Tyrosine, Asparagine and Charge at a Mixed Protein Surface: A Two-Helix Binder against a MEDS Domain

A protein surface that mixes aromatic rings, acidic side chains and exposed loop backbone poses an awkward problem for a binder. The rings call for close packing, the acids for positive charge, and the backbone for partners able to form hydrogen bonds, all within a small area. The target here, a MEDS domain-containing protein from Planococcus, presented such a surface, and the binder was a small protein of 83 residues that met it with two helices. Every structure and every outcome below is a structure prediction model's opinion of the interface; none was measured in a laboratory.

Target sequence: MTKKVEELSEGLQRKKTGHIFYYSNVLEKYVENAISYIVFGIKQGDHVLLVENTRIYPMIRKELEQRLTVEELEKVLYIDNFDFYWRNNNFHPRTIMNHFNEVAGPLLESGKAVRTWGHIEWGMQEDIEREIVEYEKELDTIVHEKDAVSVCAYDASKVTDSLKTKLMAVHGLYMTDEKVHALAMNKAQESDTA

Starting binder sequence: DEELEEEERRIEKEIKGFIKEIKSVKKKIEEAIEKMAKNGDNEADEKELKRLLKKLEFLIDQFFDVIFRLRRVRRRRRREERQ

The two are predicted to dock like this:
Amino acid sequence: MTKKVEELSEGLQRKKTGHIFYYSNVLEKYVENAISYIVFGIKQGDHVLLVENTRIYPMIRKELEQRLTVEELEKVLYIDNFDFYWRNNNFHPRTIMNHFNEVAGPLLESGKAVRTWGHIEWGMQEDIEREIVEYEKELDTIVHEKDAVSVCAYDASKVTDSLKTKLMAVHGLYMTDEKVHALAMNKAQESDTA
Amino acid sequence: DEELEEEERRIEKEIKGFIKEIKSVKKKIEEAIEKMAKNGDNEADEKELKRLLKKLEFLIDQFFDVIFRLRRVRRRRRREERQ
Repeated sequence: MTKKVEELSEGLQRKKTGHIFYYSNVLEKYVENAISYIVFGIKQGDHVLLVENTRIYPMIRKELEQRLTVEELEKVLYIDNFDFYWRNNNFHPRTIMNHFNEVAGPLLESGKAVRTWGHIEWGMQEDIEREIVEYEKELDTIVHEKDAVSVCAYDASKVTDSLKTKLMAVHGLYMTDEKVHALAMNKAQESDTA
Repeated sequence: DEELEEEERRIEKEIKGFIKEIKSVKKKIEEAIEKMAKNGDNEADEKELKRLLKKLEFLIDQFFDVIFRLRRVRRRRRREERQ
């Protein structure tokens, strides 16, 4: 519970990039890590954009209701991941970024910080993988330009080795269910000590 | 040529149908969750929620499959137009 929130916070504070590829194997750990990310962001005064499927969201919300006040919960902005990523029946990077700006733009213009947790699902369609990589490349640019923090989460059982390699190449940070190791700290320390 | 054009239109109609069903099922899921939060969990409500989630999963899988078919038909049409 609290240990993962602290470790994620420390990793993000030591690394200047906030574009995280989360390669998740175990649903229970996934939910715990999402909750930790959200709670930490809210306690820092940020808003959190949670892009998640209809099945998992209630599991996260249930725990957030126990840990956050009503006021704090209002800073968690939930959108179903199918509605967010597949608007107009297409996975199109610019359209997705326009959706983000529609939701987060007013907050950013008023000076609020926004963190994102997005769960990408694509039905394992090989033709879509190219668009996914292009989306992540565009997002990486935006994250660095705006000094934002974004977790892009993937179900490991649905990610091919080829896609995993490409995703690791376009994210500055890599995260697994163990998470202490997926924090920017572990990746940065391995780079510094290797 | 006309066969491919008609197939594309038929697939587009299928997509619209799946989107409509997905939206409807999502609304029912939201209502079921609100009911359980308000009245407490019971076996009947949990069973209905599980059924709705399974239906949603199926519909989303079907949607992805139909999108894939649409993309293939459109590629075939482009190739034939070049010939």

On the target, Phe82, Trp86 and Trp122 supplied the aromatic rings. Asp80 and Asp83 lay to one side, and Glu126, Asp127 and Glu131 to another. Asn89 and the loop from Trp122 to Asp127 added polar groups and exposed backbone. In the starting design, the binder's helix 1 placed Lys26 by the first pair of acids and a row of isoleucines along the surface. Its helix 2 brought Phe63, Phe64, Ile67 and Phe68 to the rings and the loop, with Arg71 and Arg75 near the second group of acids. Each variant below carried one change to the working design, meaning the best design up to that point.

The first variant carried Phe63→Tyr, and it was predicted to bind the target more avidly than the starting design. Residue 63 sits on the binder's helix 2, where the phenylalanine had packed against the target's Phe82, Trp86 and Asn89. The tyrosine kept Phe82 and Asn89, gave up the contact with Trp86, and formed a hydrogen bond to Asn89. A likely reason is that tyrosine keeps an aromatic ring while adding a hydroxyl that can pair with a polar neighbor. The change was carried forward.

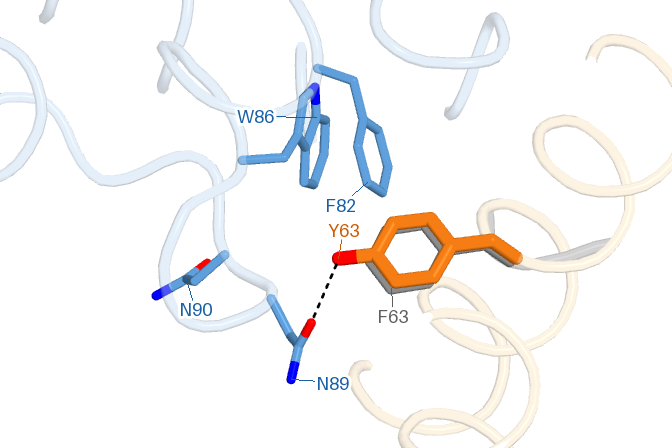
Close-up of Phe63→Tyr near the target's Phe82, Trp86, Asn89 and Asn90, with the old side chain in gray, the new one in orange and the target's residues in blue. Dashes in these pictures mark polar contacts in a single prediction; the text follows the consensus of the predictions, so the two can differ.

For Phe64→Met, the predicted effect was unfavorable for binding. The neighboring Phe64, also on helix 2, had packed on the target's Trp86, Trp122 and Gly123. Methionine held both tryptophans and reached Phe82, but lost Gly123. Elsewhere, the binder's Ile15 and Ile22 lost their packing on Asn89 and Phe82, and Arg71 lost a hydrogen bond to the backbone of Asp127, while Phe68 gained contact with Trp86. Methionine is hydrophobic but has no ring, which may make it a poorer partner for aromatic residues. The working design kept Phe64.

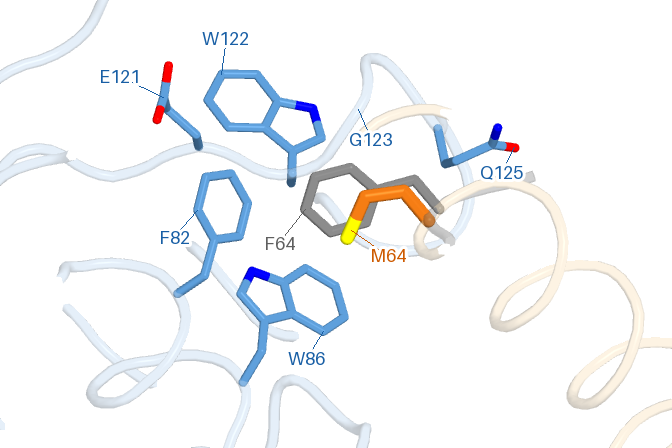
Close-up of Phe64→Met beside the target's Phe82, Trp86, Trp122 and Gly123.

Introduced at the same position, Phe64→Val gave a predicted affinity that was severely compromised. Valine still touched the target's Trp86 and Trp122, and it met Gln125 in place of Gly123. Three other binder residues, Ile60, Tyr63 and Phe68, picked up contacts with the target's rings. Against this, Arg71 and Arg75 both lost their salt bridges with Asp127, and Arg71 also lost its hydrogen bond to that residue's backbone. Valine is much smaller than phenylalanine and not aromatic, so it probably covered the tryptophans less well. The change was dropped.

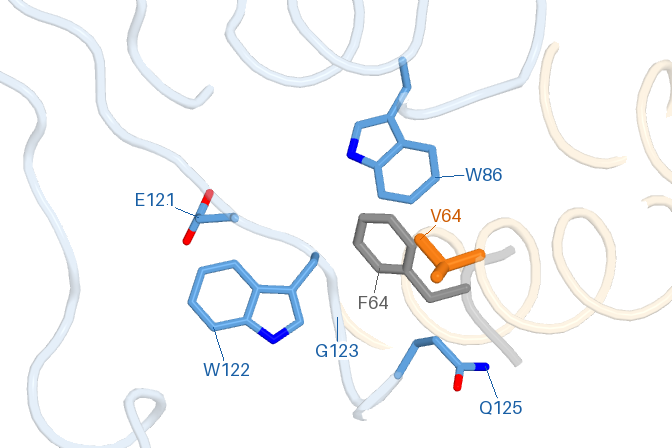
Close-up of Phe64→Val beside the target's Trp86, Trp122, Gly123 and Gln125.

Carrying Leu53→Asn, the binder was predicted to attach to the target less firmly. Leu53 lies in the early part of helix 2, where it packed on the target's Arg55. The asparagine kept that contact and added a hydrogen bond to Thr54. Nearby, the binder's Glu57 gained a salt bridge with Arg55, and Ile60 gained packing on Phe82. On contacts alone this looked like an improvement, so they do not explain the result. One possibility is that the loss of a greasy side chain cost more than the new polar contacts returned. Leu53 stayed.

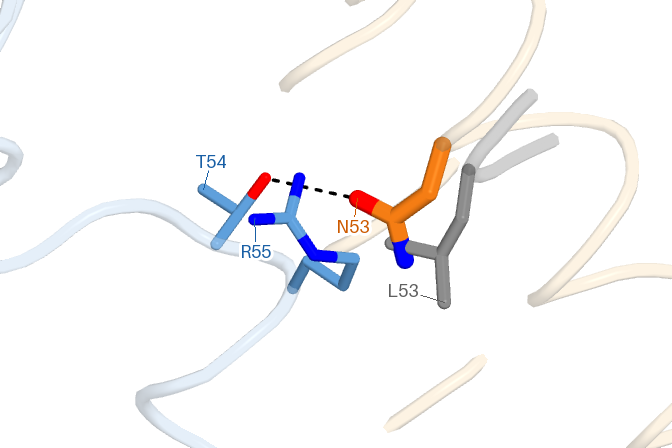
Close-up of Leu53→Asn beside the target's Thr54 and Arg55.

Where Lys26→Glu was made, the binder's predicted affinity slipped, and by a large margin. Lys26, on helix 1, had formed salt bridges with the target's Asp80 and Asp83. With glutamate there, the model could not place the binder with confidence, so no new contacts can be read. The change put a negative charge where the lysine had faced two others, and repulsion between like charges is the probable cause. The working design kept its lysine.

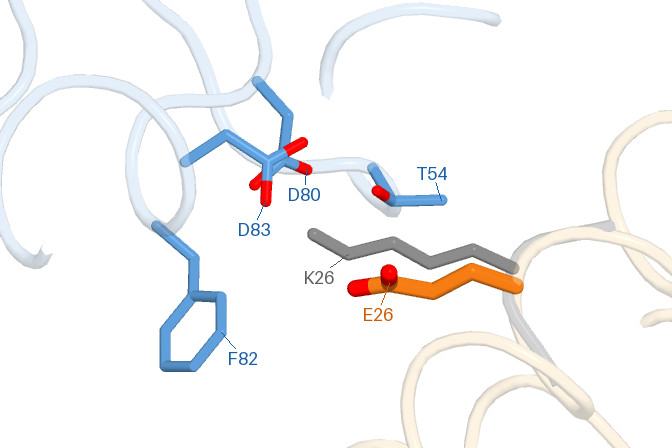
Close-up of Lys26→Glu, laid onto the earlier design's pose, near the target's Thr54, Asp80, Phe82 and Asp83.

The next variant, Phe68→Asn, was flagged by the model as probably tighter than the working design. Residue 68 is on helix 2, facing the target's loop, and its phenylalanine had packed on Gln125. The asparagine kept that contact, and its side chain formed a hydrogen bond to the backbone of Glu126. Around it, the binder's Ile67 came to pack on Gln125, and Arg72 formed a salt bridge with Glu126. Arg71 exchanged its bonds with Asn90, Asp127 and Glu131 for a hydrogen bond to the backbone of Glu126. A small polar side chain probably suits exposed loop backbone better than a ring that cannot hydrogen-bond to it. The asparagine was carried forward.

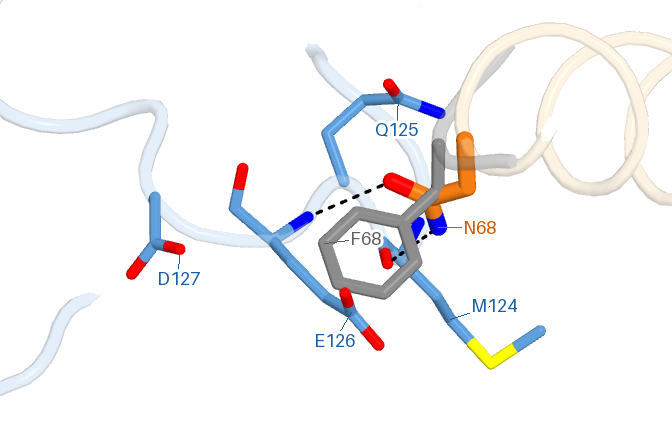
Close-up of Phe68→Asn beside the target's Met124, Gln125, Glu126 and Asp127.

Tyr63→Phe, which restored the original residue at position 63, made a variant predicted to bind the target less avidly than the working design. The phenylalanine packed on the target's Phe82 and Asn89 just as the tyrosine had, and only the hydrogen bond to Asn89 was gone. Since the two side chains differ by a single hydroxyl, this comparison isolates that group, and it suggests that the hydroxyl was worth having there. Tyr63 remained.

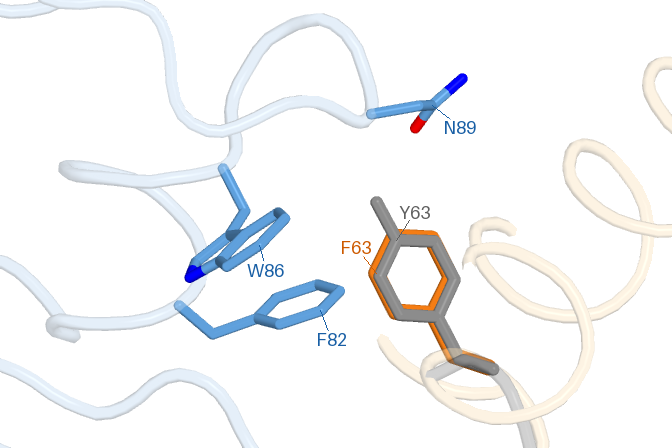
Close-up of Tyr63→Phe beside the target's Phe82, Trp86 and Asn89.

For Ala37→Phe, the predicted effect was neutral for binding. Ala37 sits near the end of helix 1 and had no steady contact with the target. The phenylalanine reached out to pack on the target's Arg61 and Lys62. Those are long, charged side chains, and a greasy ring may gain little by resting on them. The change was not adopted.

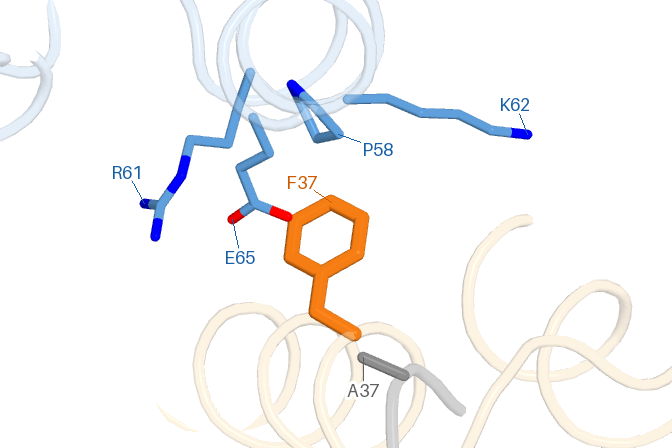
Close-up of Ala37→Phe near the target's Pro58, Arg61, Lys62 and Glu65.

Introduced on helix 1, Lys23→Arg gave a predicted affinity that was conserved. Neither the lysine nor the arginine made steady contact with the target. Both carry a positive charge, so the swap altered little that the target could sense. The working design was left as it was.

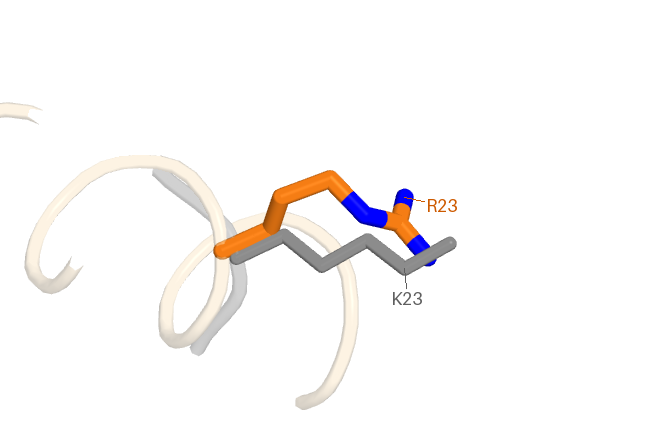
Close-up of Lys23→Arg, with no target residue close enough to be drawn.

Carrying Phe64→Leu, the binder was predicted to attach to the target much less firmly. By this stage Phe64 packed on the target's Trp86, Trp122, Gly123 and Gln125, and its backbone hydrogen-bonded to Gln125. Leucine kept the backbone bond but packed only on Trp86. On helix 1, the binder's Ile29 also lost its contact with Thr54. Leucine is hydrophobic, yet it is smaller than phenylalanine and lacks the ring, which fits the shrunken contact. Phe64 was retained.

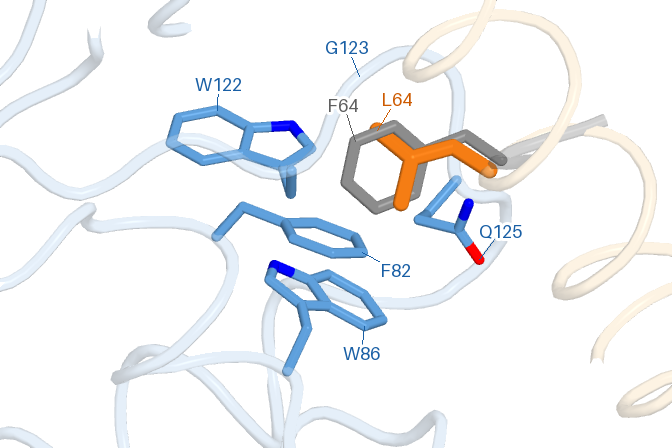
Close-up of Phe64→Leu beside the target's Phe82, Trp86, Trp122, Gly123 and Gln125.

Where Asn68→Ile was made, the binder's predicted affinity slipped. The isoleucine still packed on the target's Gln125 but lost the hydrogen bond to the backbone of Glu126. Phe64 lost its own backbone bond to Gln125, and Arg71 its bond to the backbone of Glu126. Arg71 and Arg75 did form salt bridges, with Glu131 and Asp127 respectively, but the prediction still fell. Isoleucine, like the original phenylalanine, has no side-chain group that can hydrogen-bond to the loop, which is the likely reason. Asn68 stayed in place.

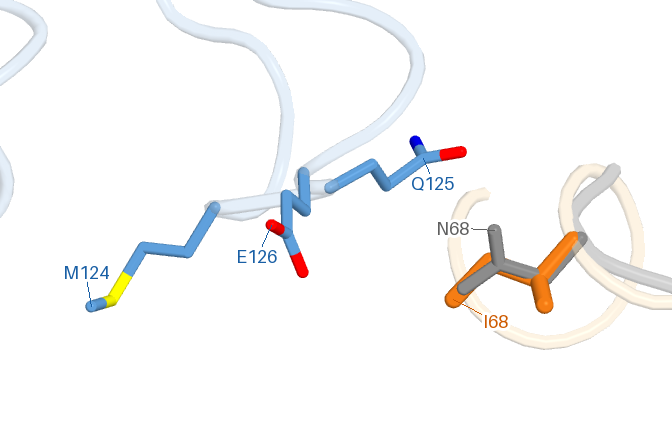
Close-up of Asn68→Ile beside the target's Met124, Gln125 and Glu126.

The Ile67→Asn variant was judged probably tighter than the working design, again as a prediction. Ile67, on helix 2 next to Asn68, had packed on the target's Asn89 and Gln125. The new asparagine still packed on Asn89, and its side chain hydrogen-bonded to that residue's backbone and to Gln125. Asn68 gained a hydrogen bond to Gln125, Arg71 a salt bridge with Glu131, and Phe64 a contact with Phe82, though the backbone bond from Phe64 to Gln125 was lost. With polar target residues on both sides, a side chain able to hydrogen-bond probably had more to offer than a purely greasy one. The change was carried forward.

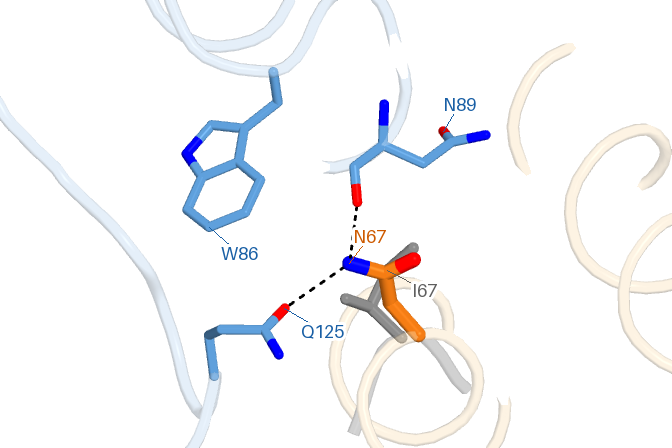
Close-up of Ile67→Asn beside the target's Trp86, Asn89 and Gln125.

The variant carrying Arg71→Gln was predicted to bind the target far less avidly than the working design. Arg71, further along helix 2, had joined a hydrogen bond to the backbone of Glu126 with a salt bridge to Glu131. The glutamine lost both and made only slight contact with Asn89. Neighbors were affected too: Asn67 lost its hydrogen bond to Gln125, Asn68 its bond to the backbone of Met124, and Phe64 its packing on Gln125. Glutamine is polar but uncharged, so it could not replace the salt bridge. The arginine was kept.

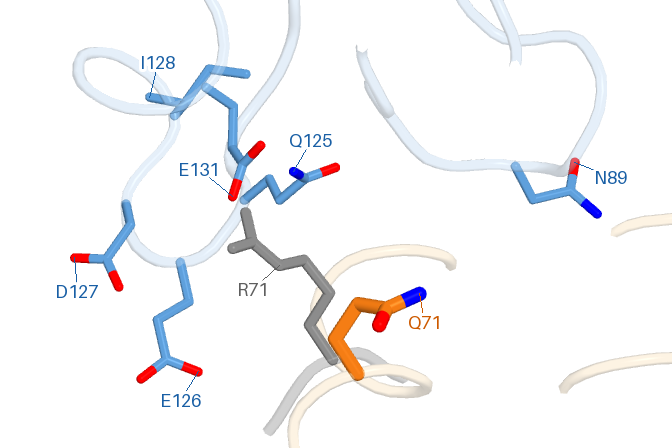
Close-up of Arg71→Gln near the target's Asn89, Gln125, Glu126 and Glu131.

For Phe64→Tyr, the predicted effect was strongly unfavorable for binding. Phe64 now packed on the target's Phe82, Trp86, Trp122, Gly123, Met124 and Gln125. The tyrosine kept the first four and lost the last two. Asn68 lost its hydrogen bond to Gln125 and Arg71 its salt bridge with Glu131, while new salt bridges joined the binder's Asp41 to Lys62 and Arg75 to Glu126. The ring was still there, so the added polar hydroxyl, which made no hydrogen bond to the target, was probably a poor fit at this spot. The working design kept phenylalanine.

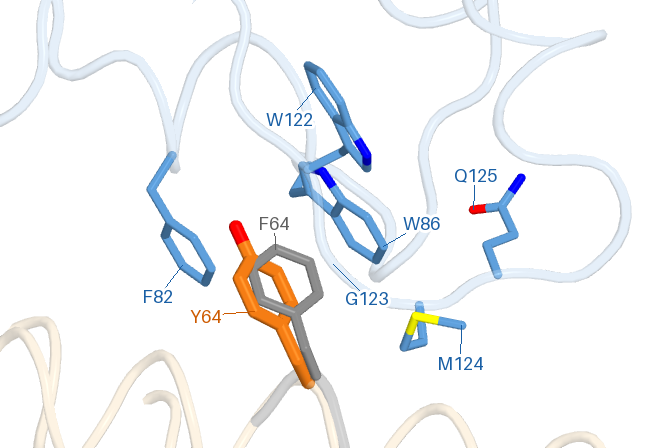
Close-up of Phe64→Tyr beside the target's Phe82, Trp86, Trp122, Gly123, Met124 and Gln125.

Introduced into the middle of helix 2, Asp65→Pro gave a predicted affinity that was compromised. Neither residue made steady contact with the target. Several contacts even appeared elsewhere, with the binder's Ile19 on Phe82, Leu53 on Thr54, and Asp41 in a salt bridge with Lys62. The contacts therefore do not account for the result. Proline is known to disrupt helices, and strain in the helix that carries much of the interface is a reasonable suspicion. Asp65 stayed.

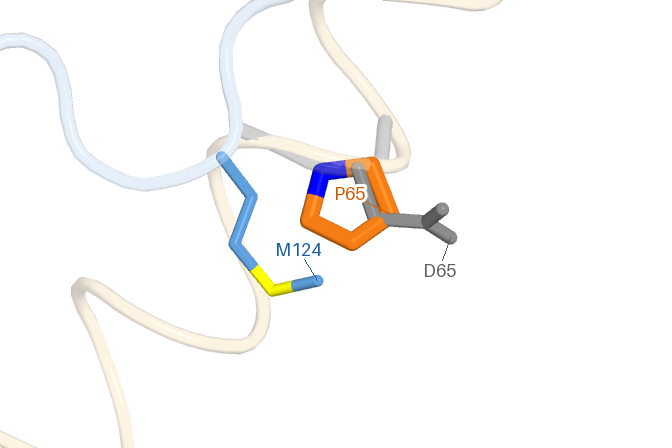
Close-up of Asp65→Pro near the target's Met124.

Carrying Phe64→Ile, the binder was predicted to attach to the target much less firmly. The model found no placement it could trust, so the broad packing of Phe64 on the target's rings and loop had no readable replacement. Isoleucine is hydrophobic but smaller and without a ring, a shortcoming it shares with valine and leucine. Phe64 was retained.

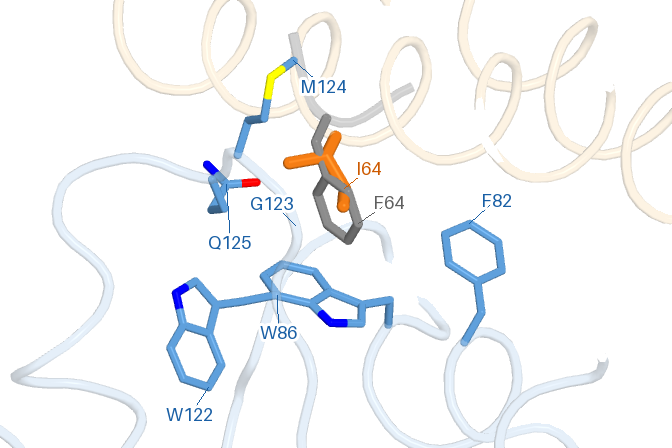
Close-up of Phe64→Ile, laid onto the earlier design's pose, near the target's Phe82, Trp86, Trp122 and Gln125.

Where Lys26→Leu was made, the binder's predicted affinity was preserved. Lys26 had been packing on the target's Asp80 and forming salt bridges with Asp80 and Asp83, and the leucine made no steady contact at all. The binder, however, was modelled in a different pose, so the two interfaces cannot be compared residue by residue, and the contacts do not show what made up for the lost charge. The change was not adopted.

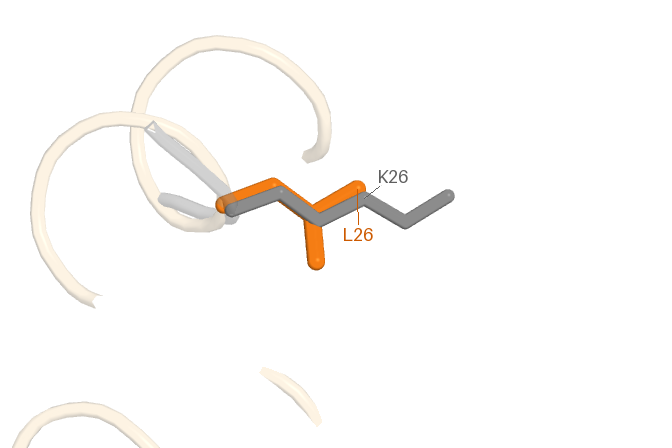
Close-up of Lys26→Leu, with the old binder laid onto the new pose and no target residue close enough to be drawn.

Lys26→Asn was flagged as probably much looser than the working design, once more by prediction. The asparagine formed hydrogen bonds to the target's Thr54 and Asp80, but the salt bridges with Asp80 and Asp83 were gone. Asn67 also lost its packing on Asn89, while Asp41 gained a salt bridge with Lys62. An uncharged side chain probably could not make up for the lysine's charge beside two acids. The lysine stayed.

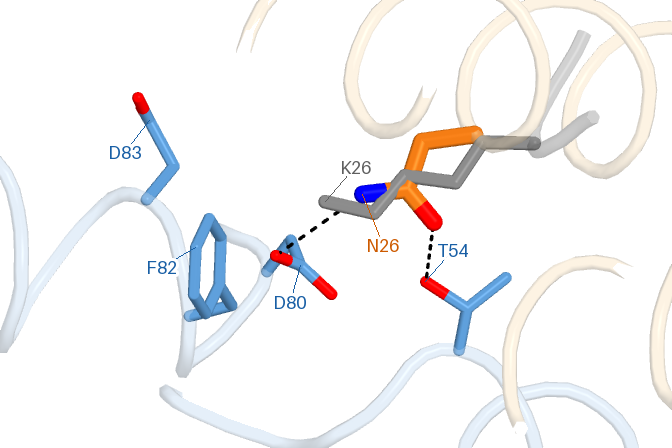
Close-up of Lys26→Asn beside the target's Thr54, Asp80, Phe82 and Asp83.

The best design overall was therefore the one carrying Phe63→Tyr, Phe68→Asn and Ile67→Asn, and it was predicted to bind far better than the starting design.

Final binder sequence: DEELEEEERRIEKEIKGFIKEIKSVKKKIEEAIEKMAKNGDNEADEKELKRLLKKLEFLIDQYFDVNNRLRRVRRRRRREERQ

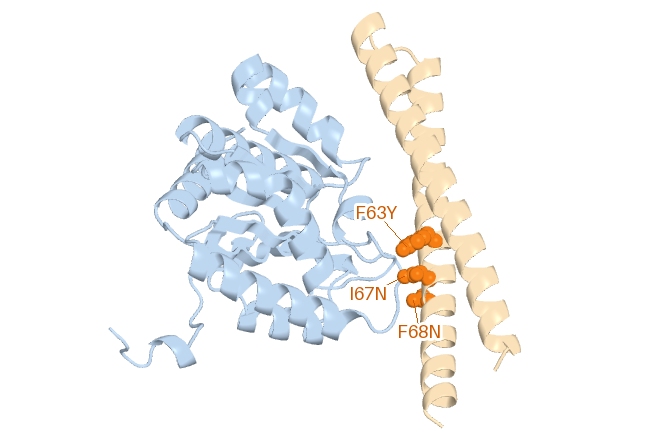
The whole final complex, with the target in pale blue, the binder in pale orange, and the side chains that differ from the start, Tyr63, Asn67 and Asn68, as orange spheres.

What the predictions favor for this target is a binder whose second helix matches each neighbor in kind. Position 64 should be phenylalanine, set among Phe82, Trp86, Trp122 and the loop after them: methionine was predicted worse, and valine, leucine, isoleucine and tyrosine far worse. Position 63, beside Asn89, favors tyrosine over phenylalanine, so a hydroxyl that seemed to help at one position seemed to hurt at the next. Position 68 favors asparagine over both phenylalanine and isoleucine, in keeping with the exposed backbone near Glu126. Position 67 favors asparagine over isoleucine, on the strength of a single comparison.

Charge matters at two further places. Position 71 favors arginine, near Glu126 and Glu131, though only glutamine was tried against it. Position 26 favors lysine over glutamate and asparagine beside Asp80 and Asp83, but leucine's equal showing in another pose leaves that lesson less certain. Leucine is favored over asparagine at position 53, for reasons the contacts leave open. The predictions advise against negative charge at position 26, small or polar replacements for Phe64, and proline within helix 2 at position 65. Positions 23 and 37 tolerated the one change tried at each. Other contacts, such as those of Ile29, Ile33, Leu56 and Arg72, were never tested by substitution, so their importance remains an open question.